Interviewer: The target is small ribosomal subunit protein bS6 from Chloroflexota.

Target sequence: MVAQRVRDYEMVIILSPEATEDELTGILDRVDGWITERGGEIKERDIWGLKRFAYPIKKFMEGNYSLTTFKIDVGMAQDLDRYLKSSEDILRALVVKL

Starting nanobody, numbered sequentially along the chain: QVQLVESGGGLVQAGGSLRLSCAASGSTFRIFIAGWYRQAPGKERELVAAIILSTFTDYADSVKGRFTISRDNAKNTVYLQMNSLKPEDTAVYYCNFFARIYIGGSKTNPDYWGKGTPVTVSS

Predicted structure:
Amino acid sequence: MVAQRVRDYEMVIILSPEATEDELTGILDRVDGWITERGGEIKERDIWGLKRFAYPIKKFMEGNYSLTTFKIDVGMAQDLDRYLKSSEDILRALVVKL
Amino acid sequence: QVQLVESGGGLVQAGGSLRLSCAASGSTFRIFIAGWYRQAPGKERELVAAIILSTFTDYADSVKGRFTISRDNAKNTVYLQMNSLKPEDTAVYYCNFFARIYIGGSKTNPDYWGKGTPVTVSS
């Protein structure tokens, strides 16, 4: 790992609106573990809770939202994106380099 | 106190364009999610467009291809560019911010709503 390629990222993870607190925590801990196992560092987790954008007209990304800020190698960030997209228990994940 | 100030509404002919702005002022804060909603008289409020973080956008089917949401982080301002306007776009348009602020050393993530800006599209 070349230290100069480590960058700051944030990600928004959207989980089922019906997930319990234990389920939410378990999924987020798994993702955090994926990052740390690859040399990344979790800086902050911010739980935003259940979000609904329209009711009853249109539901637009309803779910349990969280923000995680972290550091990881830029090459591993692409692998993270693929990992998140392949995870059946994650409705959507949005990864942004800071 | 954070204040949301909407502007850019008004009367426009069908086929025309308007650009709505929603500026946030007040304490240091960071916008995570911004959205534009609209409500016509006698109708339920509906989400029109949303932007998450700085780049991830989505739209109601009724406006897709005609409306564009964007933001300017330096000005803490969110825009809705409305093109090819139709009479059925007539409504009061509201902005909504989900943001982080710090109060007394503690962070909080409240939702903020604007008071609305009316848009009338005449045929």

Designer: All structures and binding outcomes here are predictions from models of the complex, not measurements.

Interviewer: The first mutant changes the binder's phenylalanine 32 to leucine in CDR1 and glycine 105 to serine in CDR3. What happens?

Designer: It is predicted to bind better and becomes the current lead. Phe32 lies against the target's Trp48 and Leu67, while the smaller leucine keeps only Trp48. Position 105 makes no lasting contact either way. Elsewhere, the binder's Tyr102 and Lys107 gain hydrogen bonds to the target's Glu44 and Arg45 backbone, respectively. These may contribute, but neither replacement can be credited alone.

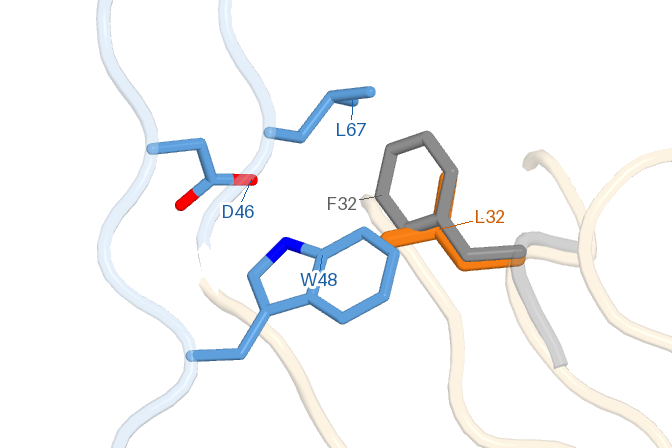
Phenylalanine 32 to leucine beside the target's Asp46, Trp48 and Leu67, with the old side chain gray, the new one orange and target residues blue. Dashes in these pictures mark polar contacts in a single prediction; only those that persist from model to model count as bonds in the text.

Interviewer: What about threonine 55 to valine in CDR2, with arginine 100 to lysine in CDR3?

Designer: Predicted affinity rises sharply, making this the current lead. Threonine only grazes the target's Val96, whereas valine, with a methyl in place of the hydroxyl, packs against that nonpolar side chain. Position 100 stays positive, its salt bridge moving from the target's Asp46 to Glu44. The binder also repositions, and its Asp58 gains a hydrogen bond and packing with the target's Tyr55, plus a salt bridge to Arg92. The benefit may come from this whole rearrangement.

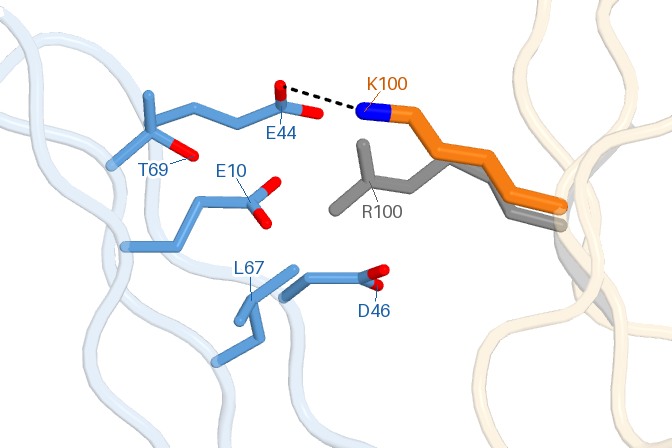
Arginine 100 to lysine, with the target's Glu10, Glu44 and Asp46.

Interviewer: And isoleucine 103 to tyrosine with lysine 107 to serine, both in CDR3?

Designer: Predicted binding is essentially unchanged, so the current lead stays. Neither residue at 103 holds on to the target. Serine gives up Lys107's salt bridge to the target's Asp46, but the binder's Lys100 picks one up there, which may compensate.

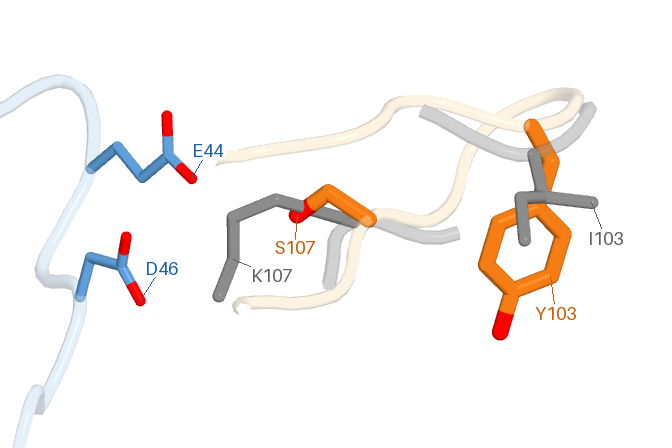
Lysine 107 to serine and isoleucine 103 to tyrosine, with the target's Glu44 and Asp46.

Interviewer: How does leucine 32 to proline fare alongside tyrosine 102 to glutamine in CDR3?

Designer: The modelled interface deteriorates badly. Proline still meets the target's Trp48, and glutamine loses only a faint touch on Glu44. However, the binder shifts, parting its Ile33 from the target's Lys51 and its Leu53 from Leu67. Proline's constrained backbone may distort CDR1.

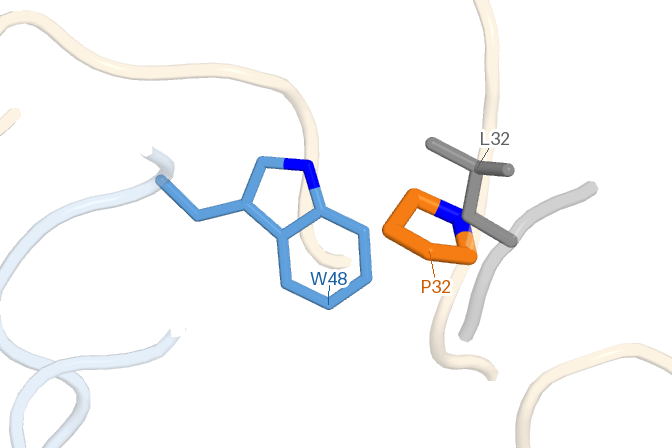
Leucine 32 to proline beside the target's Trp48.

Interviewer: Suppose we change isoleucine 33 to leucine in CDR1, aspartate 58 to glycine in CDR2 and tyrosine 102 to phenylalanine.

Designer: That mutant is far inferior by the score. Ile33 rests against the target's Trp48, Lys51 and Tyr65; in the altered pose, leucine reaches Trp48 and Phe53. Glycine has no side chain to maintain Asp58's links to the target's Tyr55 and Arg92, a plausible cost. Phe102 makes no stable contact.

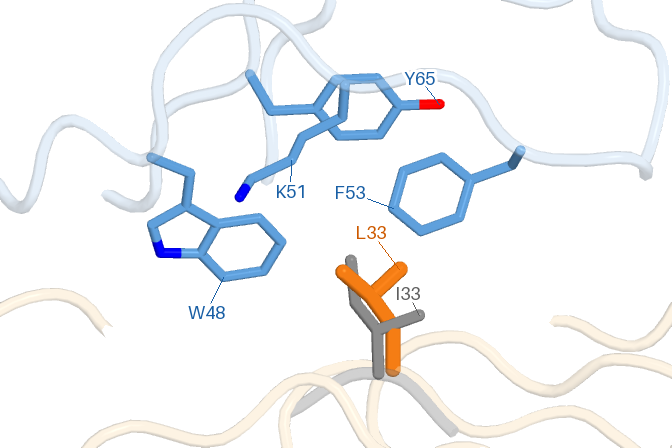
Isoleucine 33 to leucine, with the target's Trp48, Lys51, Phe53 and Tyr65.

Interviewer: What comes of leucine 32 to lysine, with leucine 53 to isoleucine in CDR2?

Designer: It is predicted to bind much worse. In the current lead, Leu32 covers the target's Trp48, and Leu53 sits on Val12 and Leu67. The mutant has no reliable placement, so its contacts are unknown. Adding charge at one hydrophobic contact, or moving a side-chain branch at the other, could be responsible.

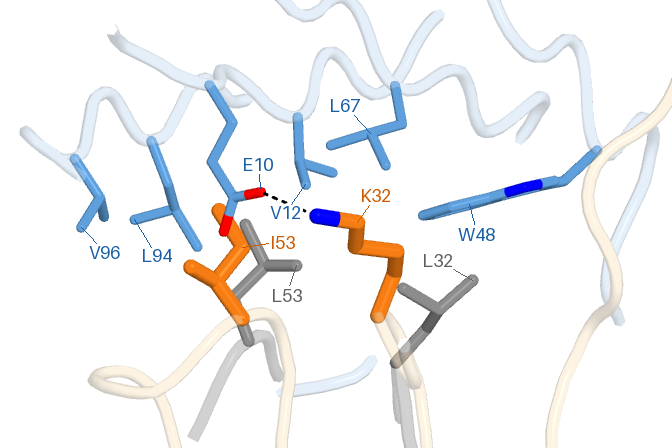
Leucine 53 to isoleucine and leucine 32 to lysine, with the target's Val12, Trp48 and Leu67.

Interviewer: And leucine 53 to aspartate, with phenylalanine 98 to tyrosine in CDR3?

Designer: Predicted binding is greatly reduced, and again the model cannot settle on an arrangement. Aspartate would bring a charge to the target's nonpolar Val12 and Leu67, close to the like-charged Glu10. Tyrosine adds a hydroxyl to a ring that lies against the target's Trp48 and Lys51. Either could be costly.

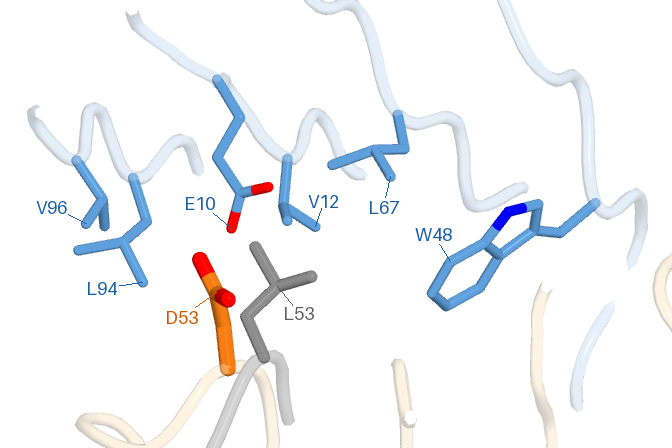
Leucine 53 to aspartate, with the target's Glu10, Val12 and Leu67.

Interviewer: Take isoleucine 52 to proline and phenylalanine 56 to methionine in CDR2, plus aspartate 111 to asparagine in CDR3.

Designer: Predicted affinity falls steeply, with no trustworthy pose. In the current lead, Ile52 and Phe56 both cover the target's Leu94, and Phe56 also reaches Val96, while Asp111 just brushes Lys51. Constraining the loop and removing its aromatic ring may disrupt that hydrophobic cover.

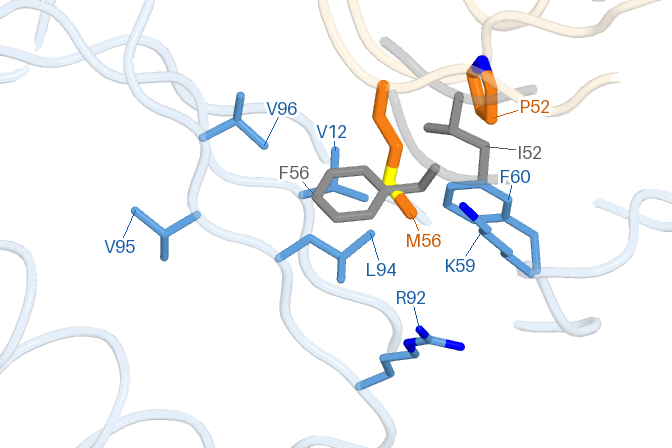
Phenylalanine 56 to methionine and isoleucine 52 to proline, with the target's Leu94 and Val96.

Interviewer: What if phenylalanine 56 to methionine comes with aspartate 58 to serine and tyrosine 59 to arginine, all in CDR2?

Designer: This is predicted to bind far worse. The binder moves, and methionine keeps the target's Leu94 but trades Val96 for Phe60. Serine also settles against Phe60, without aspartate's bonds to Tyr55 and Arg92. Position 59 remains peripheral. The new packing apparently cannot make up for the lost contacts.

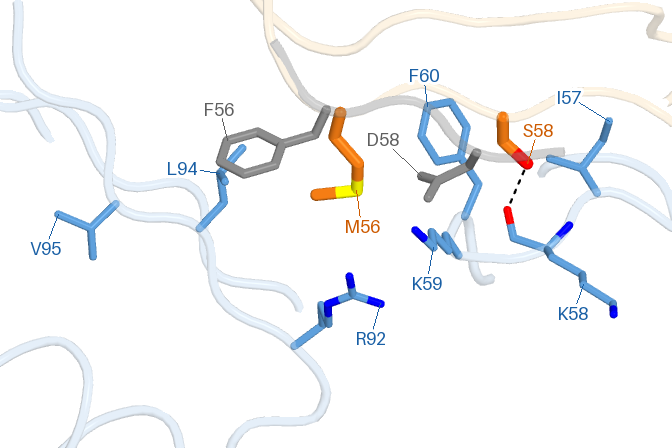
Aspartate 58 to serine and phenylalanine 56 to methionine, with the target's Phe60, Arg92 and Leu94.

Interviewer: How about phenylalanine 98 to tryptophan and tyrosine 102 to lysine?

Designer: The modelled interface deteriorates markedly. Tryptophan keeps the target's Trp48 and Lys51 and adds Tyr65, while Lys102 finds no regular partner. But the pose changes, separating the binder's Ile33 from Trp48 and its Leu53 from the target's Leu67. The larger ring may fit only by displacing its neighbours.

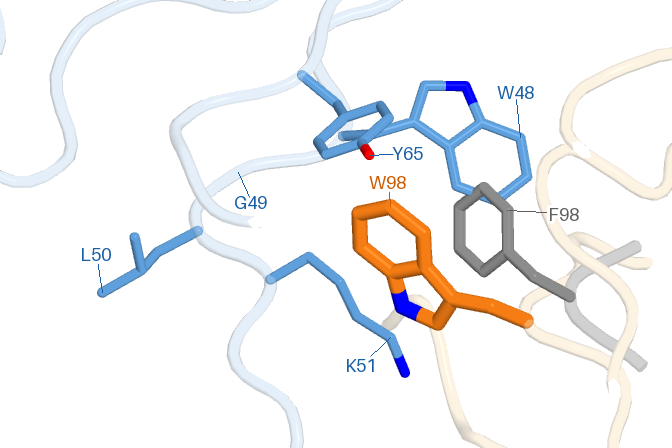
Phenylalanine 98 to tryptophan, with the target's Trp48, Lys51 and Tyr65.

Interviewer: And leucine 32 to tyrosine with phenylalanine 98 to proline?

Designer: By the score, it is greatly inferior. Tyrosine extends beyond the target's Trp48 to Glu10 and Leu67, but proline abandons Phe98's contacts with Trp48 and Lys51. As the binder shifts, its framework Leu47 also leaves the target's Phe53 and Ala54. Losing the ring at 98 plausibly outweighs any added packing.

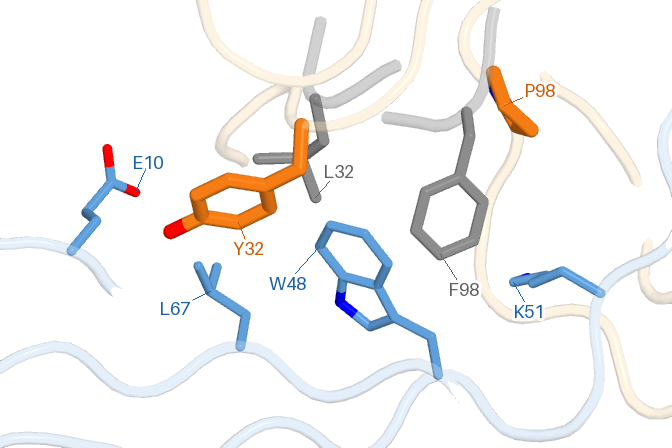
Leucine 32 to tyrosine and phenylalanine 98 to proline, with the target's Glu10, Trp48, Lys51 and Leu67.

Interviewer: What does leucine 53 to glycine do, paired with tyrosine 102 to isoleucine?

Designer: Predicted binding drops substantially. Glycine leaves the target's Val12 and Leu67 and merely skims Glu10, and Ile102 stays clear of the target. In the new orientation, the binder's Arg30 swaps the target's Glu10 for Glu44 and Asp46. This suggests that Leu53 helps keep the binder in register.

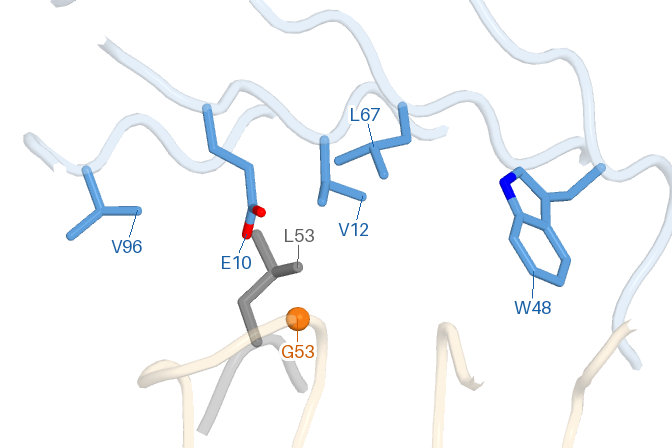
Leucine 53 to glycine, with the target's Glu10, Val12 and Leu67.

Interviewer: Consider leucine 53 to phenylalanine and phenylalanine 56 to tryptophan.

Designer: The pair is predicted to bind much worse. The new Phe53 retains the target's Val12 and Leu67 and adds Leu94 and Val96. Trp56 keeps Leu94, exchanging Val96 for Phe60 and Arg92. Yet the binder is displaced, and its Ile33 and Leu47 lose packing. Shape seems to matter here as well as hydrophobicity.

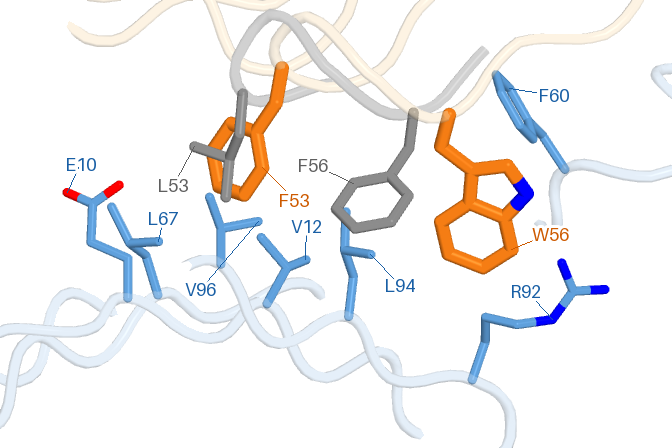
Leucine 53 to phenylalanine and phenylalanine 56 to tryptophan, with the target's Val12, Leu67, Leu94 and Val96.

Interviewer: What about isoleucine 33 to glutamate, tyrosine 59 to isoleucine and phenylalanine 98 to leucine?

Designer: Predicted affinity falls. Glutamate forms a salt bridge with the target's Lys51 but loses isoleucine's packing on Trp48 and Tyr65. Leu98 keeps Trp48 and lets go of Lys51, while position 59 still only grazes Ala54 and Tyr55. The charge pair seems a poor exchange for the nonpolar contacts.

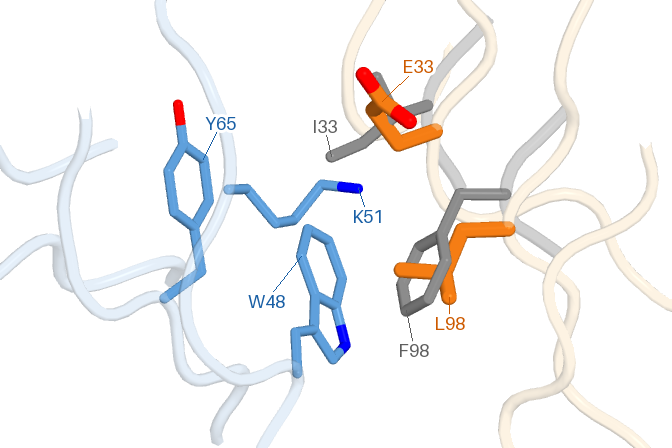
Isoleucine 33 to glutamate and phenylalanine 98 to leucine, with the target's Trp48, Lys51 and Tyr65.

Interviewer: And leucine 53 to glutamine, aspartate 58 to glutamate and tyrosine 102 to glutamine?

Designer: The modelled interface is far poorer, and the pose moves. Polar Gln53 keeps the target's Val12 but loses Leu67, and Gln102 has no steady partner. Glu58 leaves the target's Tyr55 and Arg92 for Lys58, Phe60 and Met61, forming a salt bridge with the lysine. Keeping the negative charge does not preserve the original contacts, perhaps because length matters too.

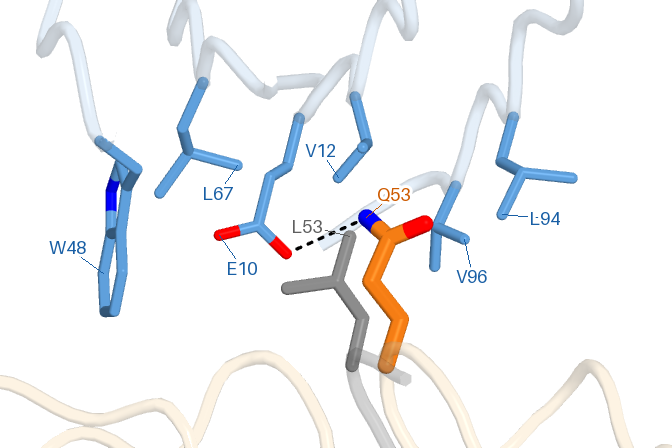
Leucine 53 to glutamine, with the target's Val12 and Leu67.

Interviewer: How does serine 54 to glycine in CDR2 fare with isoleucine 103 to tyrosine and proline 110 to glutamine in CDR3?

Designer: Predicted binding is improved, and this becomes the current lead. None of these positions steadily touches the target before or after, so direct contacts do not explain it. Elsewhere, the binder's Asp111 gains a salt bridge to the target's Lys51, and its Leu47 packs against Arg52. Lys100 switches from the target's Glu44 to Asp46, which Lys107 releases. Glycine and the removal of proline may let the loops settle differently.

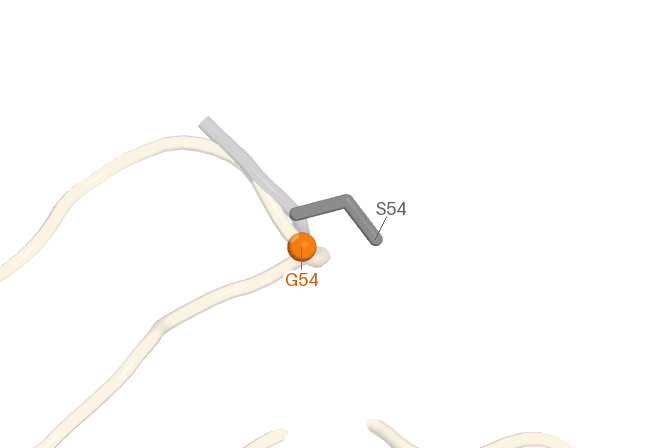
Serine 54 to glycine, with no target residue near enough to draw.

Interviewer: What follows from phenylalanine 56 to aspartate, with asparagine 109 to lysine in CDR3?

Designer: It is far inferior by the score. Asp56 forms salt bridges with the target's Lys59 and Arg92, keeping Leu94 but losing Val96. Lys109 replaces asparagine's hydrogen bond to the target's Asp46 with a salt bridge and also meets Trp48. The binder shifts, costing Ile33 and Leu47 some packing. Extra charge pairs apparently do not repay the disturbed fit.

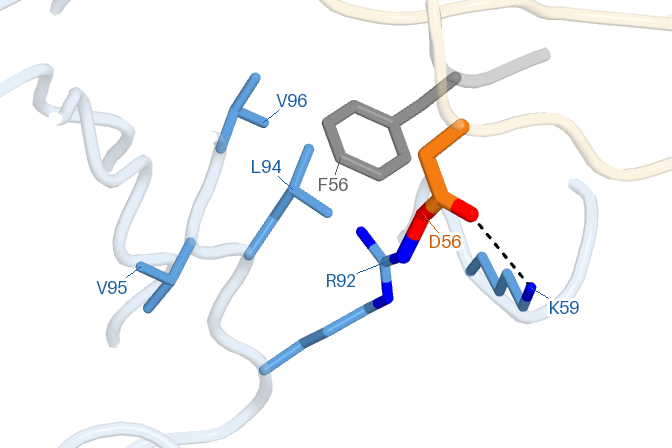
Phenylalanine 56 to aspartate, with the target's Lys59, Arg92, Leu94 and Val96.

Interviewer: And isoleucine 33 to aspartate with aspartate 111 to glutamate?

Designer: Predicted affinity falls a long way, and the binder's placement becomes uncertain. Aspartate would put a charge where Ile33 meets the target's Trp48, Lys51 and Tyr65, while glutamate lengthens the side chain that pairs with Lys51. As with glutamate at 33, lost nonpolar packing is a plausible cause.

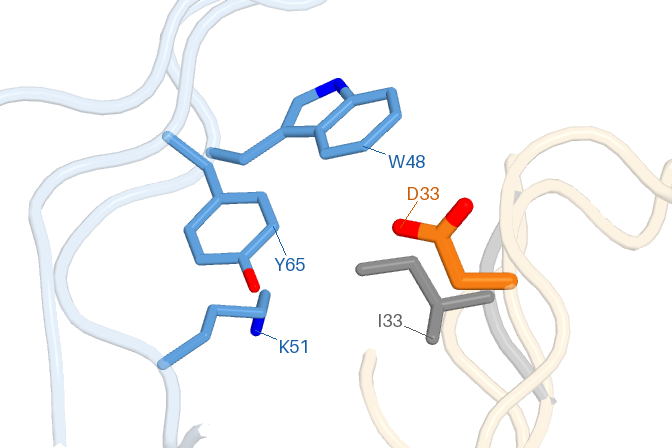
Isoleucine 33 to aspartate, overlaid on the earlier design's pose, with the target's Trp48, Lys51 and Tyr65.

Interviewer: Which design comes out best overall?

Designer: The current lead, which carries Leu32, Gly54, Val55, Lys100, Tyr103, Ser105 and Gln110. It has a confidently modelled interface and is predicted to bind far better than the starting nanobody.

Its sequence: QVQLVESGGGLVQAGGSLRLSCAASGSTFRILIAGWYRQAPGKERELVAAIILGVFTDYADSVKGRFTISRDNAKNTVYLQMNSLKPEDTAVYYCNFFAKIYYGSSKTNQDYWGKGTPVTVSS

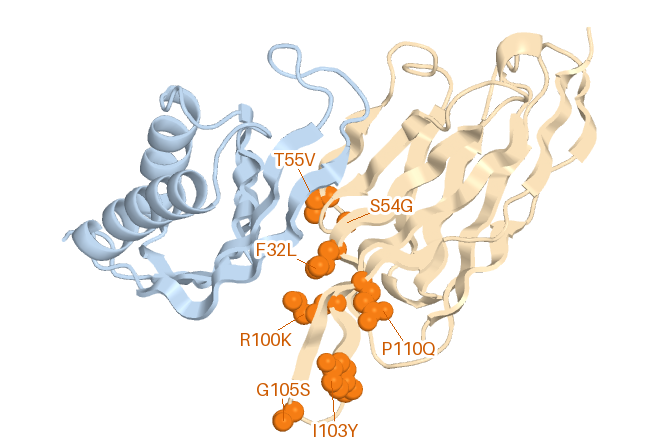
The final complex, with the target pale blue, the binder pale orange and side chains that differ from the start as orange spheres.

Interviewer: So what does this target want from a binder?

Designer: The predictions favor well-fitted hydrophobic side chains on the target's strands, though every replacement comes with others, so individual preferences are inferences. The binder's Leu32, Ile33 and Phe98 gather around the target's Trp48. Its Ile52, Leu53 and Phe56 cover the target's Val12, Leu67, Leu94 and Val96, and framework Leu47 rests on the target's Arg52, Phe53 and Ala54.

Around that packing, they favor matched polar groups. The binder's Arg30, Lys100 and Lys107 face the target's Glu10, Asp46 and Glu44, respectively, with Asn109 also bonding to Asp46. The binder's short, acidic Asp58 engages the target's Tyr55 and Arg92, and Asp111 pairs with Lys51.

The models argue against putting charges, prolines or glycines at the hydrophobic contacts, enlarging the side chains at 53, 56 and 98, or replacing Asp58. They leave more room at loop positions on or beyond the edge of the interface, provided the central packing stays in place.